Nanobody substitutions against a YlbF family regulator

The target is a YlbF family regulator from Halobacteria: MSEHVTTNSAVDDRLAAFIETITESEPYQQFVDSQQQLKADDDAQELLREFQTKQQQLQRDGFDQETMGELRELKAEMEDNETISDVRAAEAELVTLLEQTNDIISEKIGQEFAQTTGGGCC

The starting nanobody, numbered sequentially along its chain: QVQLQESGGGLVQPGGSLRLSCAASGFTFSNYAMSWVRQAPGEGREWVSSILWTEFSFYYADSVKGRFTIARDNVKNTLYLLMDSLKSDDTAVYYCARGMGLDSAGSWGQGTQVTVSS

Backbone model:
Amino acid sequence: MSEHVTTNSAVDDRLAAFIETITESEPYQQFVDSQQQLKADDDAQELLREFQTKQQQLQRDGFDQETMGELRELKAEMEDNETISDVRAAEAELVTLLEQTNDIISEKIGQEFAQTTGGGCC
Amino acid sequence: QVQLQESGGGLVQPGGSLRLSCAASGFTFSNYAMSWVRQAPGEGREWVSSILWTEFSFYYADSVKGRFTIARDNVKNTLYLLMDSLKSDDTAVYYCARGMGLDSAGSWGQGTQVTVSS
């Protein structure tokens, strides 16, 4: 019958409140702050460039045992870098928050909610 | 519609390597965390690895850490799993999934069989 339900003011108000809650949350703010710190960290940026170069080489040329080994070593260095680790941790908490929220909504409406709402941000 | 197509499985000997690929379509790939999940015969599904929005935000199950490498190509909308030092315990059907893990997974692919046999 109705393929589209018109949005009403109650839904709009609660959507706005939800967005405010997410953007005011500690995971979201930590993600934004850590991204800014990453941009300003020359050592971390150098590691990221080297990592991206090796990833692109592997994707372009296929499996190469030496390149895979170098990529594993770079991943280990990146795990030890505090600025990169801060971004990774903040992102994981934010993604967890969004996925848990989506799961709760999907359960209540009896359908997959995420199919109509993107999960990514910044 | 969300579509995920895995490929790259096969039969290898212990110590061998494989690259799995997952072609994604029907959604904005770069906006989602992506995961690999596997299922061995007669067992439940086991989370293997996830990669978040940023390509350096990657995580691995303890059983594969150091041997497997997850990667994403947001231009080609493709998720990869580079598997090295394969063991018989890695024998499973490998699935590409949108999301961080088993409980939050949206769509799943058809799976690709990896068999590690001496």
């Amino acid at each position: 019958m109705s393929e589209h339900v018109t949005t009403n003011s109650a839904v709009d108000d609660r959507l706005a409140a939800f967005i405010e809650t997410i953007t005011e949350s500690e995971p979201y703010q930590q993600f934004v702050d850590s991204q800014q710190q990453l941009k300003a960290d020359d050592d971390a940026q150098e590691l990221l460039r080297e990592f991206q170069t090796k990833q692109q080489q592997l994707q372009r040329d296929g499996f190469d045992q030496e390149t895979m080994g170098e990529l594993r070593e770079l991943k280990a260095e990146m795990e030890d870098n505090e600025t990169i680790s801060d971004v990774r941790a903040a992102e994981a908490e934010l993604v967890t928050l969004l996925e848990q929220t989506n799961d709760i909504i999907s359960e209540k409406i009896g359908q997959e909610f995420a199919q109509t709402t993107g999960g990514g941000c910044c | 519609q969300v579509q995920l197509q895995e490929s790259g499985g096969g039969l290898v000997q212990p110590g061998g390597s494989l690259r799995l690929s997952c072609a994604a379509s029907g959604f904005t790939f770069s906006n989602y965390a992506m995961s690999w999940v596997r299922q061995a015969p007669g067992e439940g599904r086991e989370w293997v690895s996830s990669i978040l929005w940023t390509e350096f935000s990657f995580y691995y199950a303890d059983s594969v850490k150091g041997r497997f490498t997850i990667a994403r190509d947001n231009v080609k909308n493709t998720l990869y799993l580079l598997m090295d030092s394969l063991k018989s315990d890695d024998t499973a059907v490998y699935y590409c999934a949108r999301g961080m893990g088993l409980d939050s997974a949206g769509s799943w692919g058809q799976g690709t069989q990896v068999t590690v046999s001496s």

All structures and binding effects here are computed predictions, not experimental findings.

Mutant 1. Q: True or false: G106S changes the starting binder's affinity very little. A: True, as modelled. This CDR3 position makes no lasting target contact as glycine or serine, and the starting design remains the parent sequence.

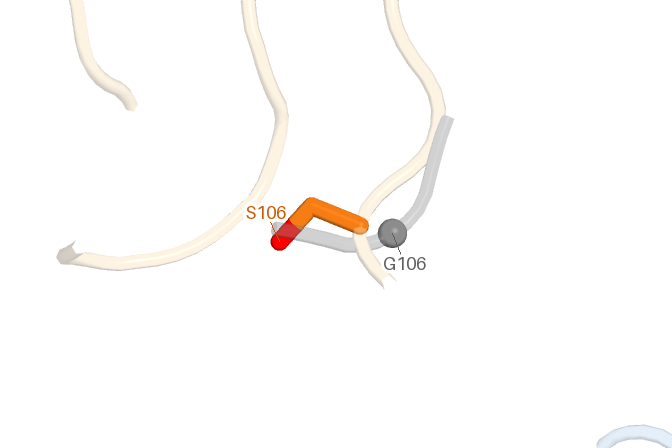
G106S, with old side chains gray, new ones orange and target residues blue throughout, though none is near enough to draw here. Throughout, dashed lines are the polar contacts of just the one model drawn; the text follows the consensus of the predictions, so the two can differ.

Mutant 2. Q: Does L52K+R98T+G99N bind less or more avidly than the parent sequence? A: Far less avidly, by prediction. Binder Leu52 originally rests against target Glu91 and Ala92. The mutant cannot be placed reliably, so contacts cannot show which substitution is responsible.

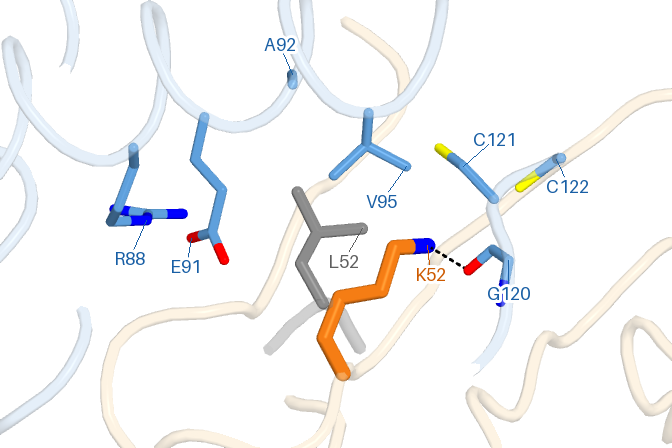
L52K with target Arg88, Glu91, Ala92 and Val95.

Mutant 3. Q: Is W53L+M100Q a gain, a loss or neutral for binding? A: Neutral, as computed. Binder Leu53 gives up tryptophan's broad packing, but positions 53 and 100 keep their backbone hydrogen bonds to target Glu91 and Glu99, which may explain the tolerance. Neither substitution is adopted here.

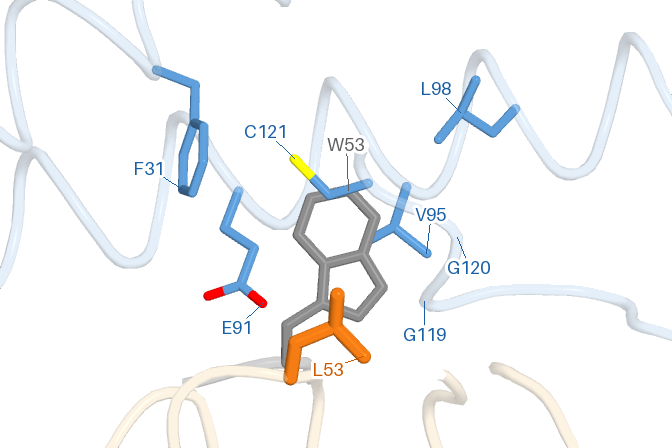
W53L with target Glu91, Val95, Leu98 and Cys121.

Mutant 4. Q: Does G101T give the target a stronger partner than the parent sequence? A: Yes, a stronger partner is predicted, and G101T is carried forward. In CDR3, glycine has no steady contact and threonine only grazes target Glu99, so contacts hardly explain the gain.

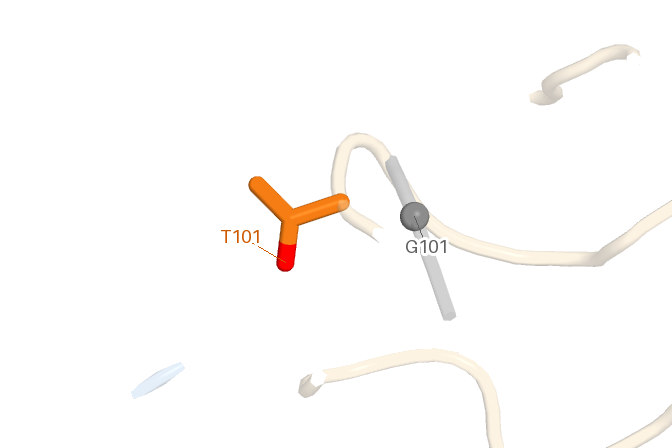
G101T, with no target residue close enough to draw.

Mutant 5. Q: Does W53L+E55W+G106S strengthen the binder's hold? A: Yes, modelled binding strengthens, and all three join the parent sequence. In CDR2, Glu55 only skims the target, whereas Trp55 lies against target Leu48, Phe51 and Gln52, a largely nonpolar patch that plausibly suits an aromatic ring. Binder Leu53 sheds packing but retains its backbone bond, and Ser106 stays out of contact. E55W is not tested alone, so the credit belongs to the set.

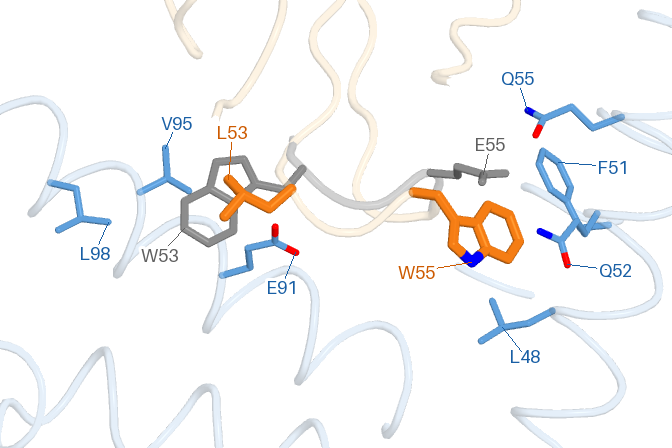
W53L+E55W with target Leu48, Phe51, Gln52 and Glu91.

Mutant 6. Q: True or false: compared with the parent sequence, L52I changes binding very little. A: False; predicted binding deteriorates sharply. Leucine sits against target Glu91 and Ala92, while isoleucine yields no dependable pose. Since the two match in size, shape probably matters at this CDR2 position.

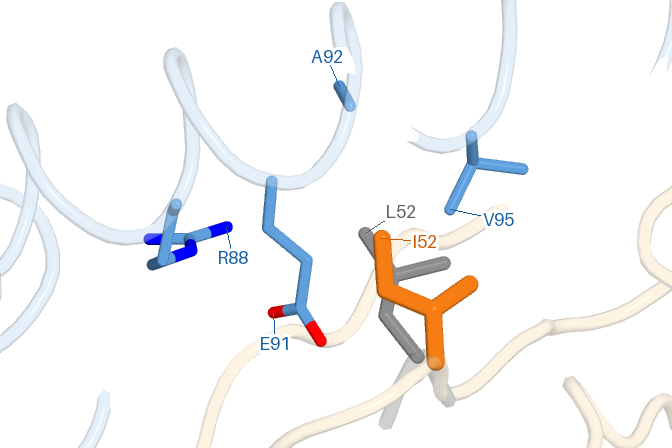
L52I with target Arg88, Glu91, Ala92 and Val95.

Mutant 7. Q: Does R98Y+G99Y bind less or more avidly than the parent sequence? A: Much less avidly, as modelled. Both CDR3 tyrosines reach toward target Gln115 from positions that had little or no contact. The binder shifts, and its Met100 loses target Val95, Thr96 and Glu99, suggesting that the rings displace the loop.

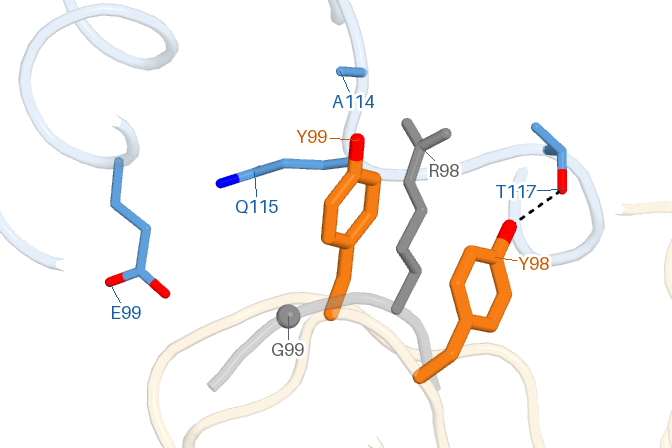
R98Y+G99Y with target Glu99, Gln115 and Thr117.

Mutant 8. Q: Is W55G+T101G+S106A a gain, a loss or neutral? A: A large predicted loss. Binder Gly55 lacks the ring that covered target Leu48, Phe51 and Gln52, while Gly101 and Ala106 in CDR3 make no steady contact. The pose moves, and binder Leu53 and Thr54 lose their backbone bonds to target Glu91.

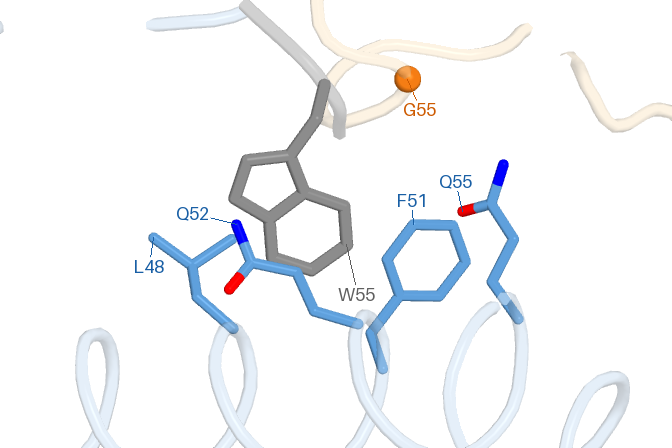
W55G with target Leu48, Phe51, Gln52 and Gln55.

Mutant 9. Q: Could you check whether G99A+A105R+S106R gives the target a stronger partner? A: A weaker one is expected. Binder position 106, previously free, gains a salt bridge to target Asp103. However, binder Ser104 loses its hydrogen bond to target Glu99, and binder Met100 leaves target Thr96, perhaps outweighing the new charge pair.

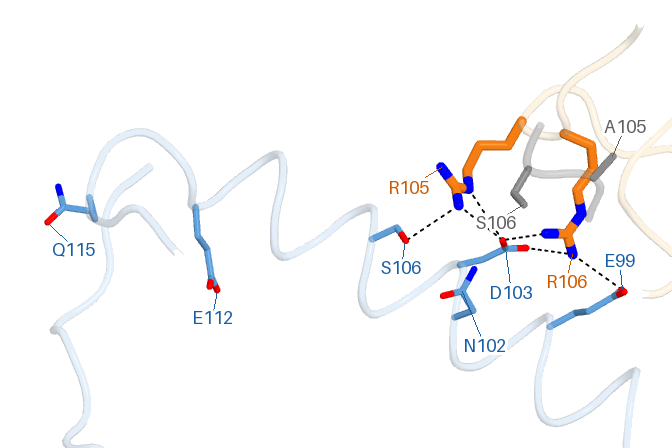
A105R+S106R with target Glu99, Asp103 and Ser106.

Mutant 10. Q: Does F56I+S106G+S107L tighten the binder's hold? A: No, computed binding gets far weaker. In CDR2, Ile56 keeps target Leu48 and Val87 but loses Leu38, Ile84 and the backbone bond to Arg88, possibly because it lacks phenylalanine's reach. Neither CDR3 substitution makes a steady contact, though either could act indirectly.

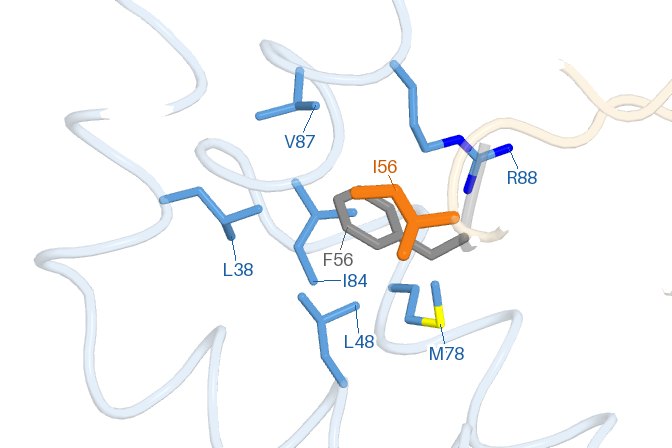
F56I with target Leu38, Leu48, Ile84, Val87 and Arg88.

Mutant 11. Q: True or false: W55Y+F58D+M100D changes binding very little. A: False; modelled binding deteriorates greatly. Binder Tyr55 keeps tryptophan's packing partners, but Asp58 trades packing against target Phe51, Lys75 and Met78 for salt bridges to Lys75 and Arg88. Binder Asp100 also brings a negative charge near target Glu99. Lost packing and repulsion may both contribute.

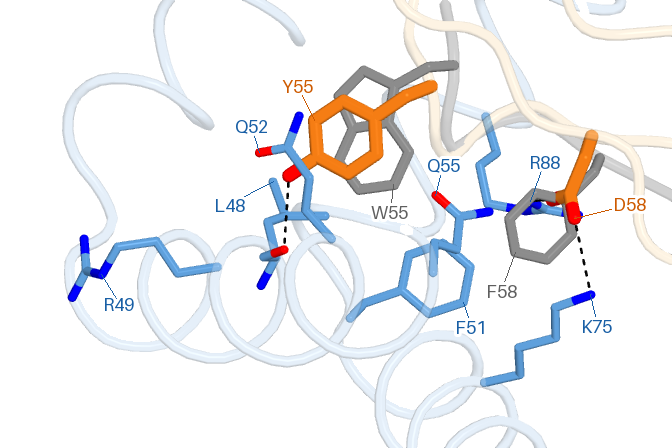
W55Y+F58D with target Leu48, Phe51, Lys75 and Arg88.

Mutant 12. Q: Does T54V+F56H+D103Q bind less or more avidly than the parent sequence? A: Far less avidly, by prediction. Valine lacks the hydroxyl that binder Thr54 offers target Glu91, and histidine is more polar than binder Phe56. Either could hurt, but without a trustworthy pose the cause remains open.

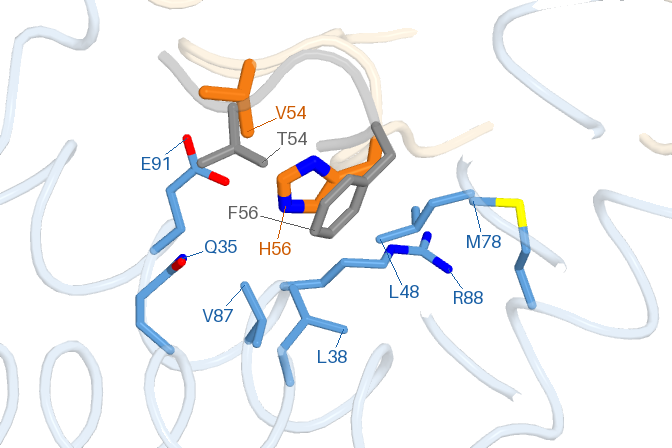
T54V+F56H with target Leu38, Leu48, Val87 and Glu91.

Mutant 13. Q: How would you label R98L+M100F: gain, loss or neutral? A: Neutral in the prediction, so the parent sequence stands. Like methionine, binder Phe100 contacts target Val95 and bonds to Glu99 through its backbone, which may suffice. Binder Leu98 merely brushes target Gly119.

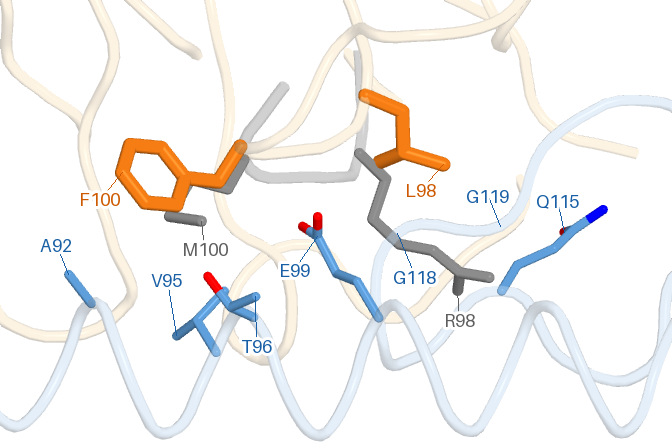
R98L+M100F with target Ala92, Val95, Glu99 and Gly119.

Mutant 14. Q: Does W55P+M100R+T101S give the target a stronger partner? A: No, a much weaker one is predicted. Binder Arg100 gains a salt bridge to target Glu99 and a hydrogen bond to Thr96. But binder Pro55 forfeits tryptophan's packing, Ser101 has no steady contact and the pose shifts; the new bonds apparently cannot compensate.

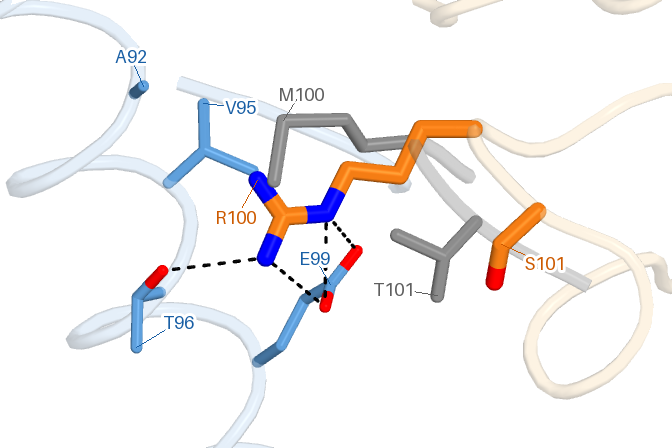
M100R+T101S with target Val95, Thr96 and Glu99.

Mutant 15. Q: Does M100E+S106G strengthen the binder's grip? A: No, computed binding gets weaker. Binder Glu100 loses methionine's packing against target Val95 and Thr96 and sits near target Glu99, while the pose moves. Charge repulsion is a plausible cause, since exchanging glycine and serine at binder position 106 was neutral earlier.

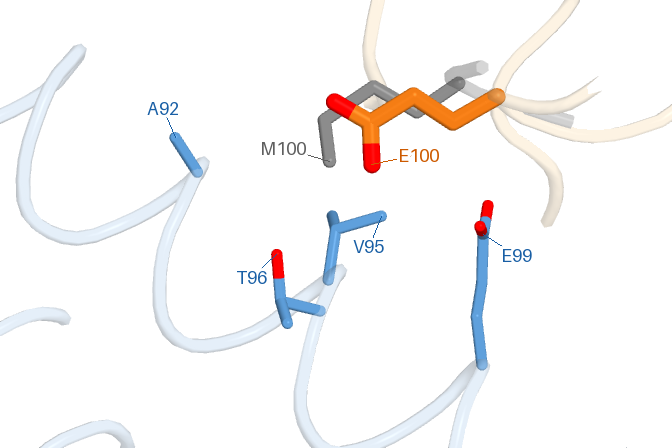
M100E with target Val95, Thr96 and Glu99.

Mutant 16. Q: True or false: L52Y+F58Y+M100L changes binding very little. A: False; predicted binding falls steeply. In a shifted pose, binder Tyr52 adds target Val95, binder Tyr58 loses target Phe51, and binder Leu100 leaves target Val95, Thr96 and Glu99 for Thr117. Extra CDR2 bulk may unseat the binder, but no substitution is isolated.

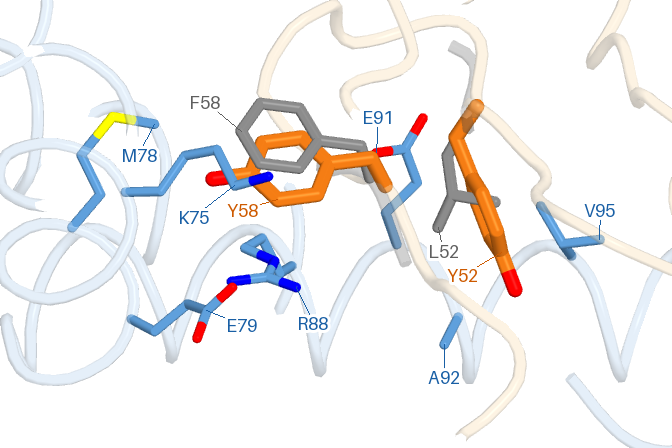
L52Y+F58Y with target Lys75, Met78, Glu91 and Val95.

Mutant 17. Q: Does F56Y+M100Q bind less or more avidly than the parent sequence? A: More avidly, as modelled, and both are kept. Binder Tyr56 retains most of phenylalanine's packing and adds a hydrogen bond to target Gln35. Binder Gln100 keeps target Val95 and Glu99 while adding hydrogen bonds to Thr96 and the Ala92 backbone. Both seem to supply polar partners at little cost in packing, though their shares cannot be separated.

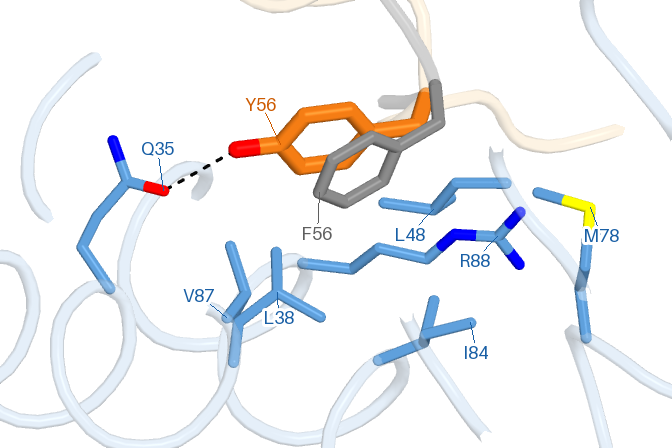
F56Y with target Gln35, Leu38, Leu48 and Val87.

The best design, W53L+E55W+F56Y+M100Q+G101T+G106S, has a confidently modelled interface and is predicted to bind far better than the start: QVQLQESGGGLVQPGGSLRLSCAASGFTFSNYAMSWVRQAPGEGREWVSSILLTWYSFYYADSVKGRFTIARDNVKNTLYLLMDSLKSDDTAVYYCARGQTLDSASSWGQGTQVTVSS

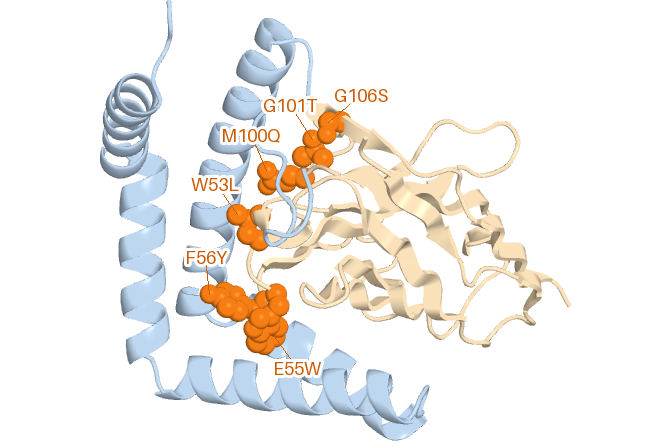
The final complex, with the target pale blue, the binder pale orange and side chains that differ from the start as orange spheres.

The predictions favor an interface carried by CDR2 against the target's helices. That means leucine at binder position 52, Thr54 and Ser57 hydrogen-bonding to target Glu91, and aromatic Trp55, Tyr56 and Phe58 covering the nonpolar surface around target Leu48, Phe51, Met78 and Val87. Binder position 53 accepts leucine or tryptophan, and framework residues add support around target Lys75. In CDR3, the predictions favor threonine at 101 and an uncharged residue at 100, such as glutamine, that contacts target Val95 and preserves the backbone bond to Glu99.

They disfavor replacing binder Leu52, even with isoleucine. Judging from combined substitutions, they also argue against removing the binder's rings at 55, 56 or 58, enlarging its Gly99, or placing an acid at 100. New salt bridges do not rescue the mutants that lose existing packing and hydrogen bonds.